The target is the beta-glucoside-specific EIIA component of the PTS system from Lactiplantibacillus.

Target sequence: MTLANNTETQDIAMTLIAYSGEGRTLAFNALDAMHRDAFSESKMLLKKSSEALGKAHDVQTQLLVAEANGQQVSIDILLIHAQDHFMTSLLANELIAEMLKMSQKFERMVDL

Starting binder sequence: SSSDEARKAFRQAIRDFVDWFDDKTDEIIDILEDALDGGDSPDSYADIVREANKIRSDMKEELPKRAFKIFVEMAKALA

Here is the predicted structure of the unmutated complex.
């Protein structure tokens, strides 16, 4: 049995896609800044990426809480697409954050 | 030459990383797509999220190790 309010799940999925996309775009902008040796800008953009992904996580939590409260969350193509965006955007942020750590370590070695 | 060997090792480290990252990302996508089929997939949203996050968490633990291997091989190739 699906929940009676399918429109709320669709709105939540679209919001999850939007915040995930924002987080991914900011992470790749941080990578671009890193390529230009703008490490302070890169760090700021990664922080903004993490904040957007934090909002995406809050949206996912709404669905987890609804399910824990006894509502059935309908698993459909839109929600799964939103999960794909969220998971891949998290991975991009985590990968690029690691790249920044390595780049700053290398930069400190060269500046000495 | 040892310089050629260092550059080959660097390229292999990059290839190993890309292959690993692609394989693990495909595992996550397979979990999510299997949820749509309703076969042996988890029945609840929480189960789907937990299973996908297990793979992502394992990737997050491996990322520093694999990044460090690339960094070491890059340093050798630049020497």
């Amino acid at each position: 049995m699906t929940l009676a309010n399918n429109t709320e799940t669709q709105d939540i999925a679209m919001t999850l896609i939007a915040y995930s996309g924002e987080g991914r775009t900011l992470a790749f902008n941080a990578l671009d800044a890193m390529h230009r040796d703008a490490f302070s800008e890169s760090k700021m953009l990664l922080k903004k990426s993490s904040e957007a992904l934090g909002k995406a996580h809050d949206v996912q939590t709404q669905l987890l809480v609804a399910e824990a409260n006894g509502q059935q969350v309908s698993i459909d193509i839109l929600l799964i697409h939103a999960q794909d965006h969220f998971m891949t955007s998290l991975l991009a942020n985590e990968l690029i954050a690691e790249m920044l750590k390595m780049s700053q370590k290398f930069e400190r070695m060269v500046d000495l | 030459s040892s310089s050629d060997e260092a550059r080959k090792a660097f390229r292999q480290a990059i290839r190993d990383f890309v292959d690993w990252f692609d394989d693990k990302t495909d595992e996550i996508i397979d979990i999510l797509e299997d949820a749509l089929d309703g076969g042996d997939s988890p029945d609840s949203y929480a189960d789907i999220v937990r299973e996908a996050n297990k793979i992502r968490s394992d990737m997050k633990e491996e990322l520093p190790k694999r990044a460090f291997k690339i960094f070491v091989e890059m340093a050798k190739a630049l020497a």

All structures and binding effects here are predictions from modelled interfaces, not measurements.

Trial 1 is A35K + A46H. The binder's Ala35 grazes the target's Ile75 and Ile80, and Ala46 makes a backbone hydrogen bond with target Glu67. Are these mutations predicted to weaken binding?

Result: Yes, and the starting design stays. His46 keeps the bond and leans on target Leu64 and Glu67, but Lys35 finds no lasting partner. The binder shifts, perhaps to accommodate the larger side chains.

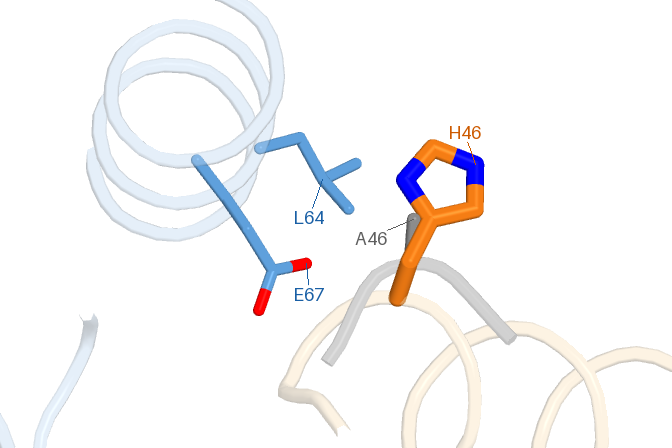
A46H beside target Leu64 and Glu67, with the old side chain gray, the new one orange and target residues blue. These views use one predicted model apiece and draw its polar contacts as dashes; only those that persist from model to model count as bonds in the text.

Trial 2 is F17H + F21S + M59F. The binder's Phe17 and Phe21 rest against target Leu95, and Met59 against Leu91. Is this variant a weaker or stronger predicted partner?

Result: Far weaker, it appears, and it is dropped. No reliable bound arrangement emerges. Putting polar residues in place of both phenylalanines probably strips a hydrophobic patch of its cover, though Phe59 may contribute.

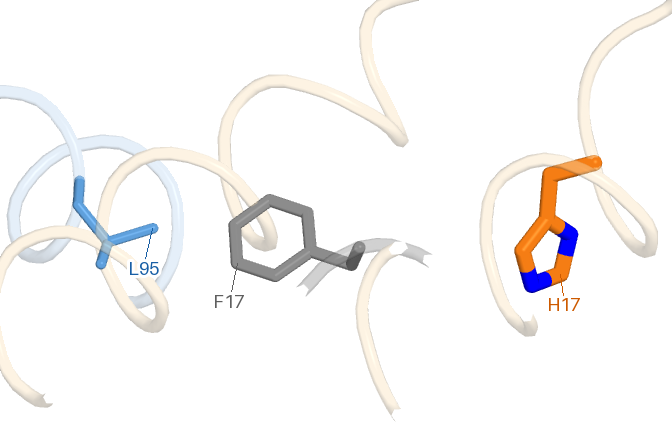
F17H near target Leu95, with the variant overlaid on the earlier pose.

Trial 3 is L63F + P64K. On the binder's second helix, Leu63 touches target Glu94 and Leu95, and Pro64 touches Glu98. Is this variant predicted to improve on the best design so far?

Result: Yes, an improvement, and both mutations are kept. Phe63 lies against target Leu95, Glu98 and Met99, while Lys64 has no stable contact. The binder repositions, its first helix gaining contacts with target Met102, Phe106 and Glu107. The ring may cover nonpolar surface better, and removing proline may steady the helix.

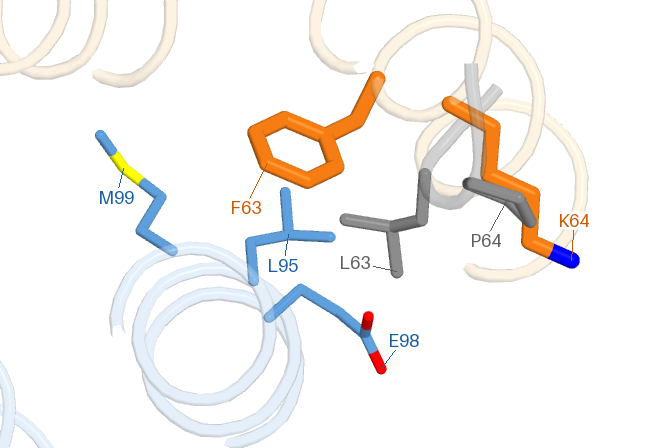
L63F + P64K with target Leu95, Glu98 and Met99, the old binder overlaid on the new pose.

Trial 4 is F21Y + L36Y + F71L. The binder's Phe21 now meets target Phe28, Leu91 and Ala92, Leu36 meets Ile80, and Phe71 meets Lys105 and Met109. Are these mutations expected to let the binder engage more strongly?

Result: Yes, more strongly, and all three carry forward. Tyr21 keeps its nonpolar neighbors and hydrogen-bonds to target Arg24 and the backbone of Thr88. Tyr36 spreads across target Asp76, Ile77 and Ile80, and Leu71 touches Met102. The added hydrogen bonds and wider coverage plausibly both help.

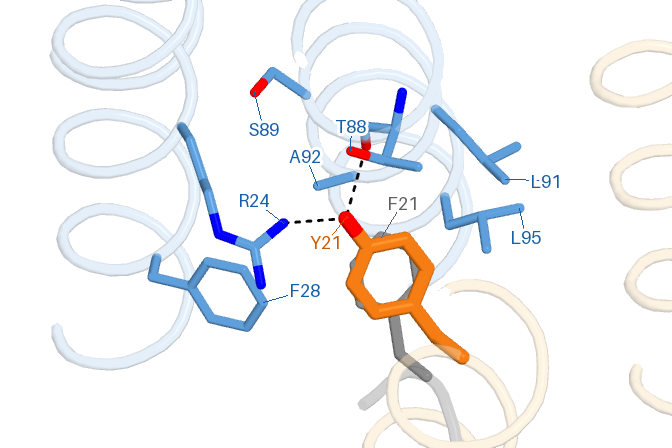
F21Y among target Arg24, Phe28, Thr88, Leu91, Ala92 and Leu95.

Trial 5 is F17L + Y45F. The binder's Phe17 touches target Met102. Its Tyr45 sits among target Gln60, Leu63, Leu64, Val73 and Leu79, with a hydrogen bond to Gln83 and a backbone bond with Glu67. How would you describe the predicted impact on binding?

Result: Positive, most likely, and both are adopted. Phe45 loses Gln83 but keeps the rest, and Leu17 still touches target Met102. Binder Ile14 and Val18 gain contacts with target Met102 and Met99, respectively. The smaller leucine may let the first helix settle closer, and the largely hydrophobic pocket may not need a hydroxyl.

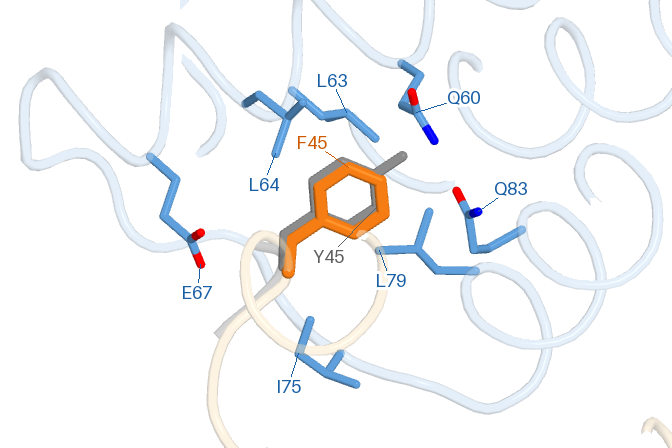
Y45F among target Gln60, Leu63, Leu64, Glu67, Leu79 and Gln83.

Trial 6 is T25H + K60Y. The binder's Thr25 touches target Thr88, while Lys60 lies along Leu91 and forms a salt bridge with Glu94. Does this pair make for a weaker binder in the prediction?

Result: Yes, weaker, so it is set aside. His25 hydrogen-bonds to target Thr88 and Tyr60 to Glu98, but the salt bridge goes, as does binder Ile55's contact with target Met87. The new bonds apparently do not repay those losses.

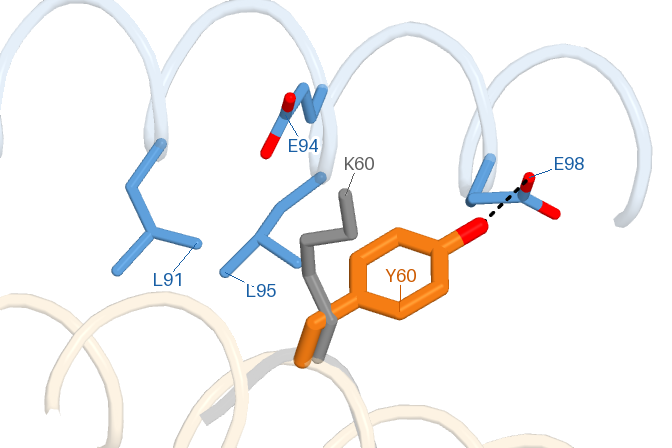
K60Y near target Leu91, Glu94, Leu95 and Glu98.

Trial 7 is I14Y + M74K. The binder's Ile14 nestles among target His35, Met99 and Met102, and Met74 rests on Phe106. Is the variant expected to be a weaker or stronger partner?

Result: Weaker, it appears, and neither mutation stays. Tyr14 loses target His35, and binder Phe10 and Leu17 lose target Met102. Lys74 still reaches target Phe106. The ring may crowd its neighbors, and a charge may suit this nonpolar surface less than methionine.

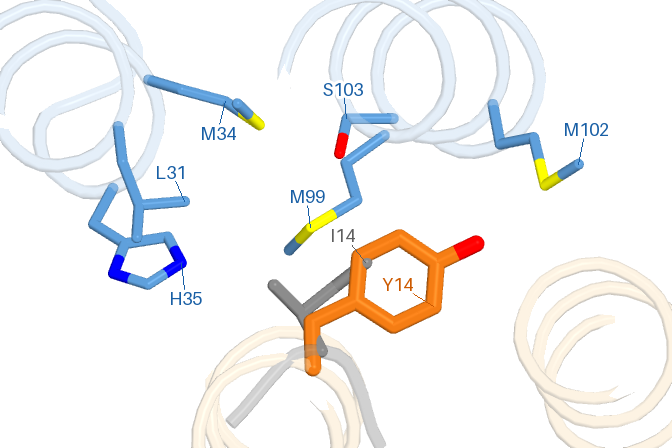
I14Y near target His35, Met99 and Met102.

Trial 8 is F45I + R56N. The binder's Phe45 occupies the pocket by target Leu63 and Leu64, while Arg56 runs along Leu90 and Leu91 to a salt bridge with Glu94. Is this a predicted improvement on the best design so far?

Result: No, roughly equal, and it is not adopted. Ile45 stays in the pocket, exchanging target Gln60 and Leu79 for contacts with Glu67 and Ile75. Asn56 gives up the salt bridge but hydrogen-bonds to the backbone of target Met87. Neither the ring nor this charge seems indispensable, although opposing effects could cancel.

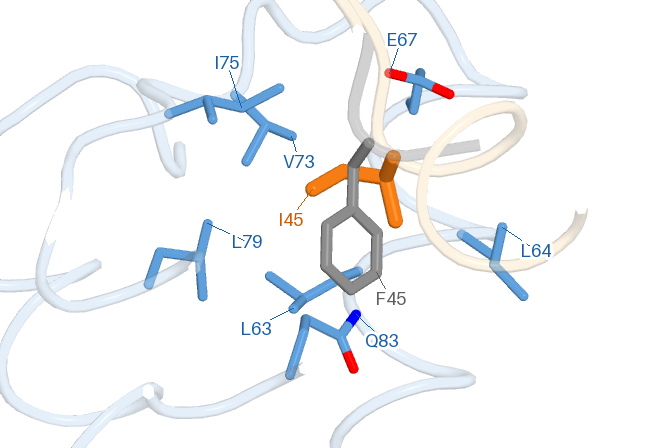
F45I among target Leu63, Leu64, Glu67, Val73 and Ile75.

Trial 9 is I14L + L17K + A52Y. The binder's Ile14 touches target His35, Met99 and Met102, Leu17 touches Met102, and Ala52 touches Met87. Will the modelled binder engage more strongly?

Result: No, much less strongly, and the variant is discarded. Leu14 retains only target Met99, Lys17 merely brushes Leu95, and Tyr52 reaches Gln83, Asp84 and Met87. The binder shifts, and its Tyr21 loses the bond to target Arg24. A charge beside hydrophobic surface is a likely cause, though the bulky tyrosine could also displace the binder.

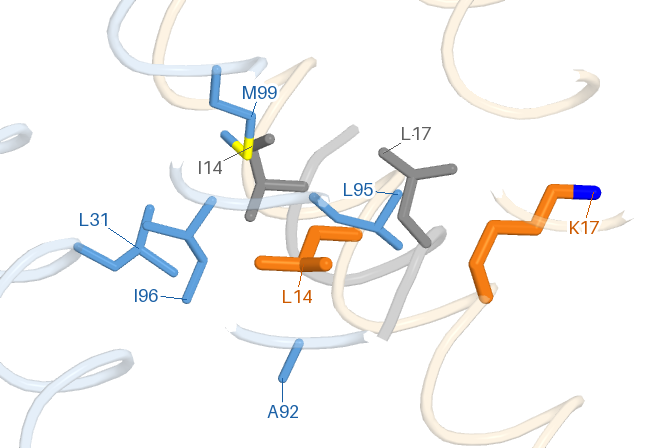
I14L + L17K near target Leu31, Leu95 and Met99, the old binder overlaid on the new pose.

Trial 10 is S44T + A52G. Ser44, in the binder's loop, skims target Glu67 and Ile75, and Ala52 touches Met87. What impact on binding would you predict?

Result: Negligible, most likely, so the best design so far stands. Thr44 is as peripheral as serine, and Gly52 only grazes target Met87, suggesting that the alanine's methyl group contributes little.

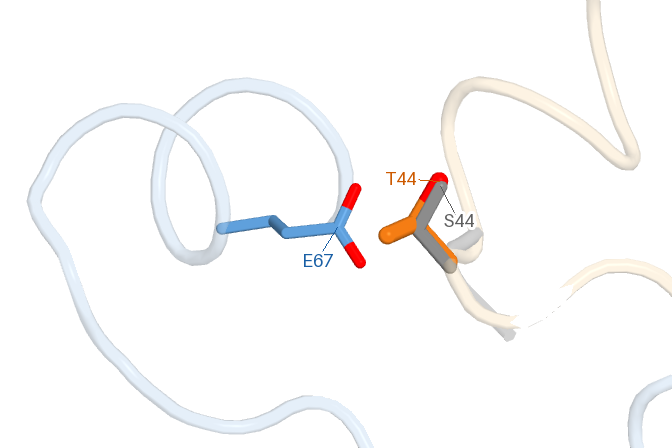
S44T beside target Glu67.

Trial 11 is W20F + Y36F + F45Y. The binder's Trp20 hardly reaches target Leu95, Tyr36 covers Asp76, Ile77 and Ile80, and Phe45 fills the pocket by Leu63 and Leu64. Do these mutations weaken predicted binding?

Result: Yes, and they are left behind. Phe20 has no lasting target contact, Phe36 keeps the same neighbors, and Tyr45 regains the hydrogen bond to target Gln83. The contacts do not clearly explain the decline, although it agrees with trial 5 in favoring the design with Phe45.

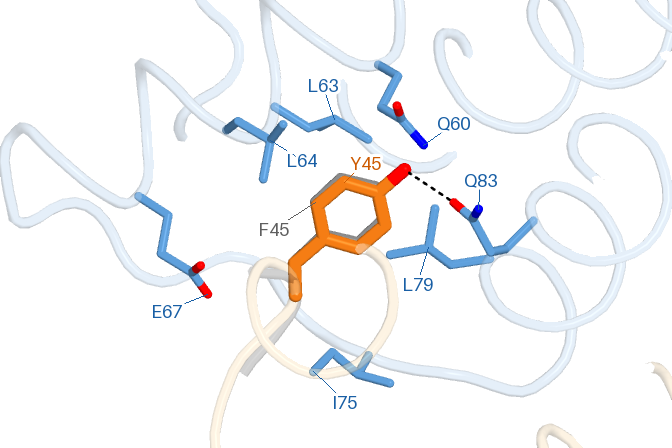
F45Y among target Gln60, Leu63, Leu64, Glu67, Leu79 and Gln83.

Trial 12 is E33Q + Y36Q + F45L. The binder's Glu33 touches target Ile77 and hydrogen-bonds to His81, close to the like-charged Asp84. Binder Tyr36 covers target Ile77 and Ile80, and Phe45 sits in its pocket. Is this a weaker or stronger partner as modelled?

Result: Far weaker, it appears, and none is kept. The binder cannot be placed with confidence. Since Ile45 is tolerated in trial 8, losing the ring at 36 is a reasonable suspect, but no mutation is tested alone.

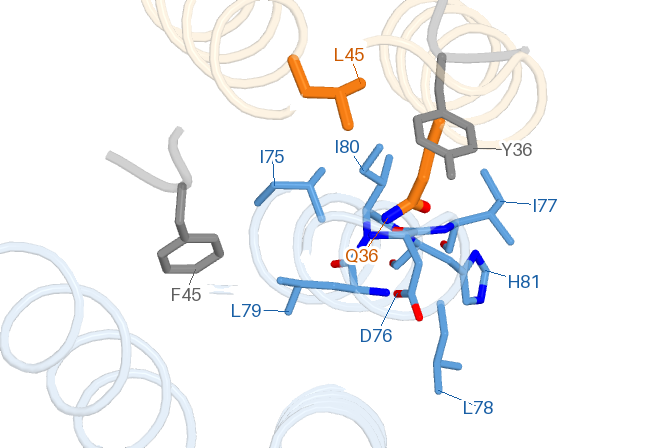
F45L + Y36Q near target Ile75, Ile77, Leu79 and Ile80, with the variant overlaid on the earlier pose.

Trial 13 is S44T + R56K. The binder's Ser44 sits at the fringe by target Glu67 and Ile75, and Arg56 lies over Leu90 and Leu91, pairing with Glu94. Is the variant predicted to surpass the best design so far?

Result: No, it is about level and is not carried forward. Thr44 stays marginal. Lys56 preserves the leucine contacts and the salt bridge, probably because it also offers a long carbon chain with a positive tip.

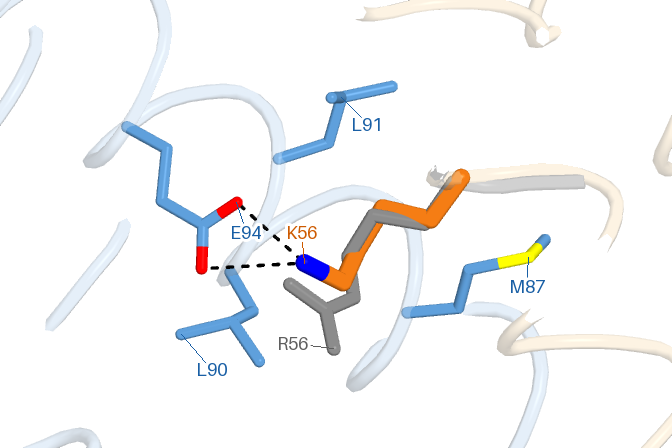
R56K with target Met87, Leu90, Leu91 and Glu94.

Trial 14 is I55Q + R56M. The binder's Ile55 rests against target Met87, and Arg56 spans Leu90, Leu91 and Glu94. Should we expect this pair to engage the target more strongly?

Result: No, far less strongly in the prediction, and it is dropped. No dependable complex is found. Trial 8 loses the same salt bridge without a net cost, so the polar Gln55 beside target Met87 may be responsible, though Met56 cannot be cleared.

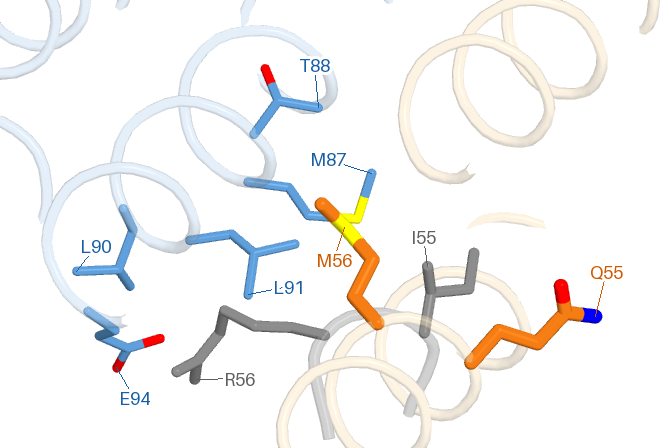
I55Q + R56M near target Met87, Leu90, Leu91 and Glu94, with the variant overlaid on the earlier pose.

Trial 15 is S41T + A52E. Ser41, in the binder's loop, lightly brushes target Ile80, and Ala52 meets Met87. How would you describe the computed effect on binding?

Result: Negligible, most likely, and neither is retained. Thr41 makes no consistent contact. Glu52 keeps target Met87 and hydrogen-bonds to Gln83, but repulsion from the target's nearby Asp84 may offset that gain.

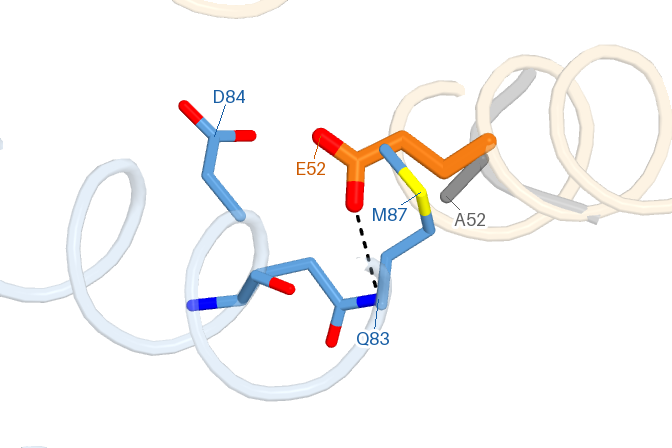
A52E beside target Gln83, Asp84 and Met87.

Trial 16 is S44T + M59Y. The binder's Ser44 lies just within reach of target Glu67 and Ile75, and Met59 touches Leu91. Is this variant predicted to be a weaker binder?

Result: Yes, weaker, and it is not kept. Thr44 remains peripheral, and Tyr59 still touches target Leu91. Since S44T appears in two neutral variants, M59Y is the likelier cause. The contacts give no explanation, but a rigid ring may fit less well than flexible methionine, consistent with trial 2.

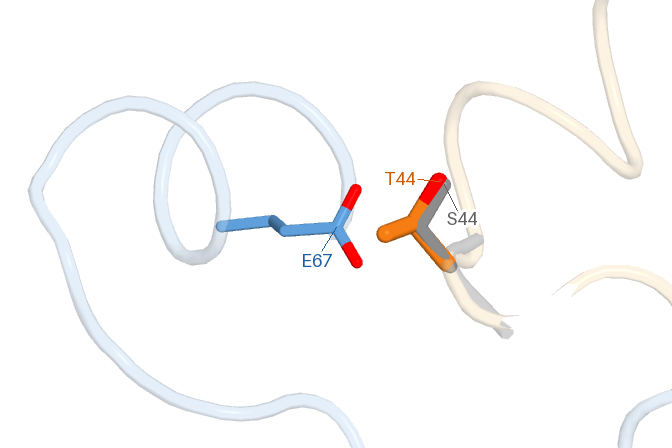
S44T next to target Glu67.

The best design overall comes from trial 5. It carries F17L + F21Y + L36Y + Y45F + L63F + P64K + F71L and is predicted to bind far better than the starting design, with a confidently modelled interface.

Final binder sequence: SSSDEARKAFRQAIRDLVDWYDDKTDEIIDILEDAYDGGDSPDSFADIVREANKIRSDMKEEFKKRAFKILVEMAKALA

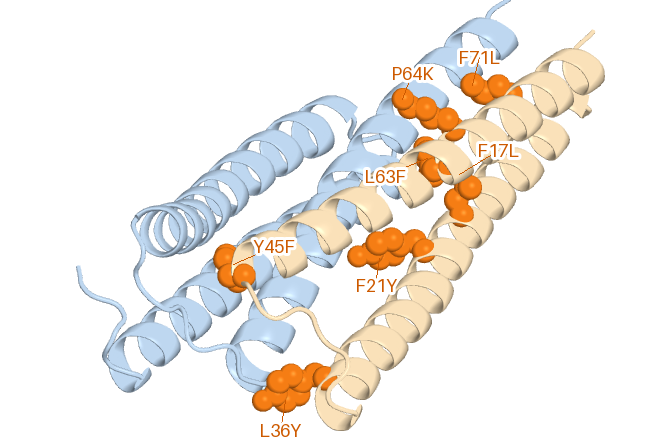
The final complex, with the target pale blue, the binder pale orange and side chains that differ from the start as orange spheres.

For this target, the predictions favor broad hydrophobic coverage from both binder helices, with a few well-placed polar groups. Binder Phe10, Ile14, Leu17, Phe63, Leu71 and Met74 cover the target's stretch from Leu95 to Met109. Binder Tyr21 combines ring contacts with hydrogen bonds to target Arg24 and Thr88. Toward the other end, the predictions favor Tyr36 over target Ile77 and Ile80, and phenylalanine or isoleucine at binder position 45 in the pocket by target Leu63 and Leu64.

In the middle, they favor binder Ile55 and Met59 against target Met87 and Leu91, with Lys60 facing target Glu94. Binder position 56 accepts arginine, lysine or asparagine, and positions 41, 44 and 52 tolerate some variation.

The predictions argue against polar or charged residues at binder positions 17 and 55, losing the rings at 21 and 36, and adding rings at 14, 59 or 60. Because every trial combines mutations, these single-position preferences remain inferences.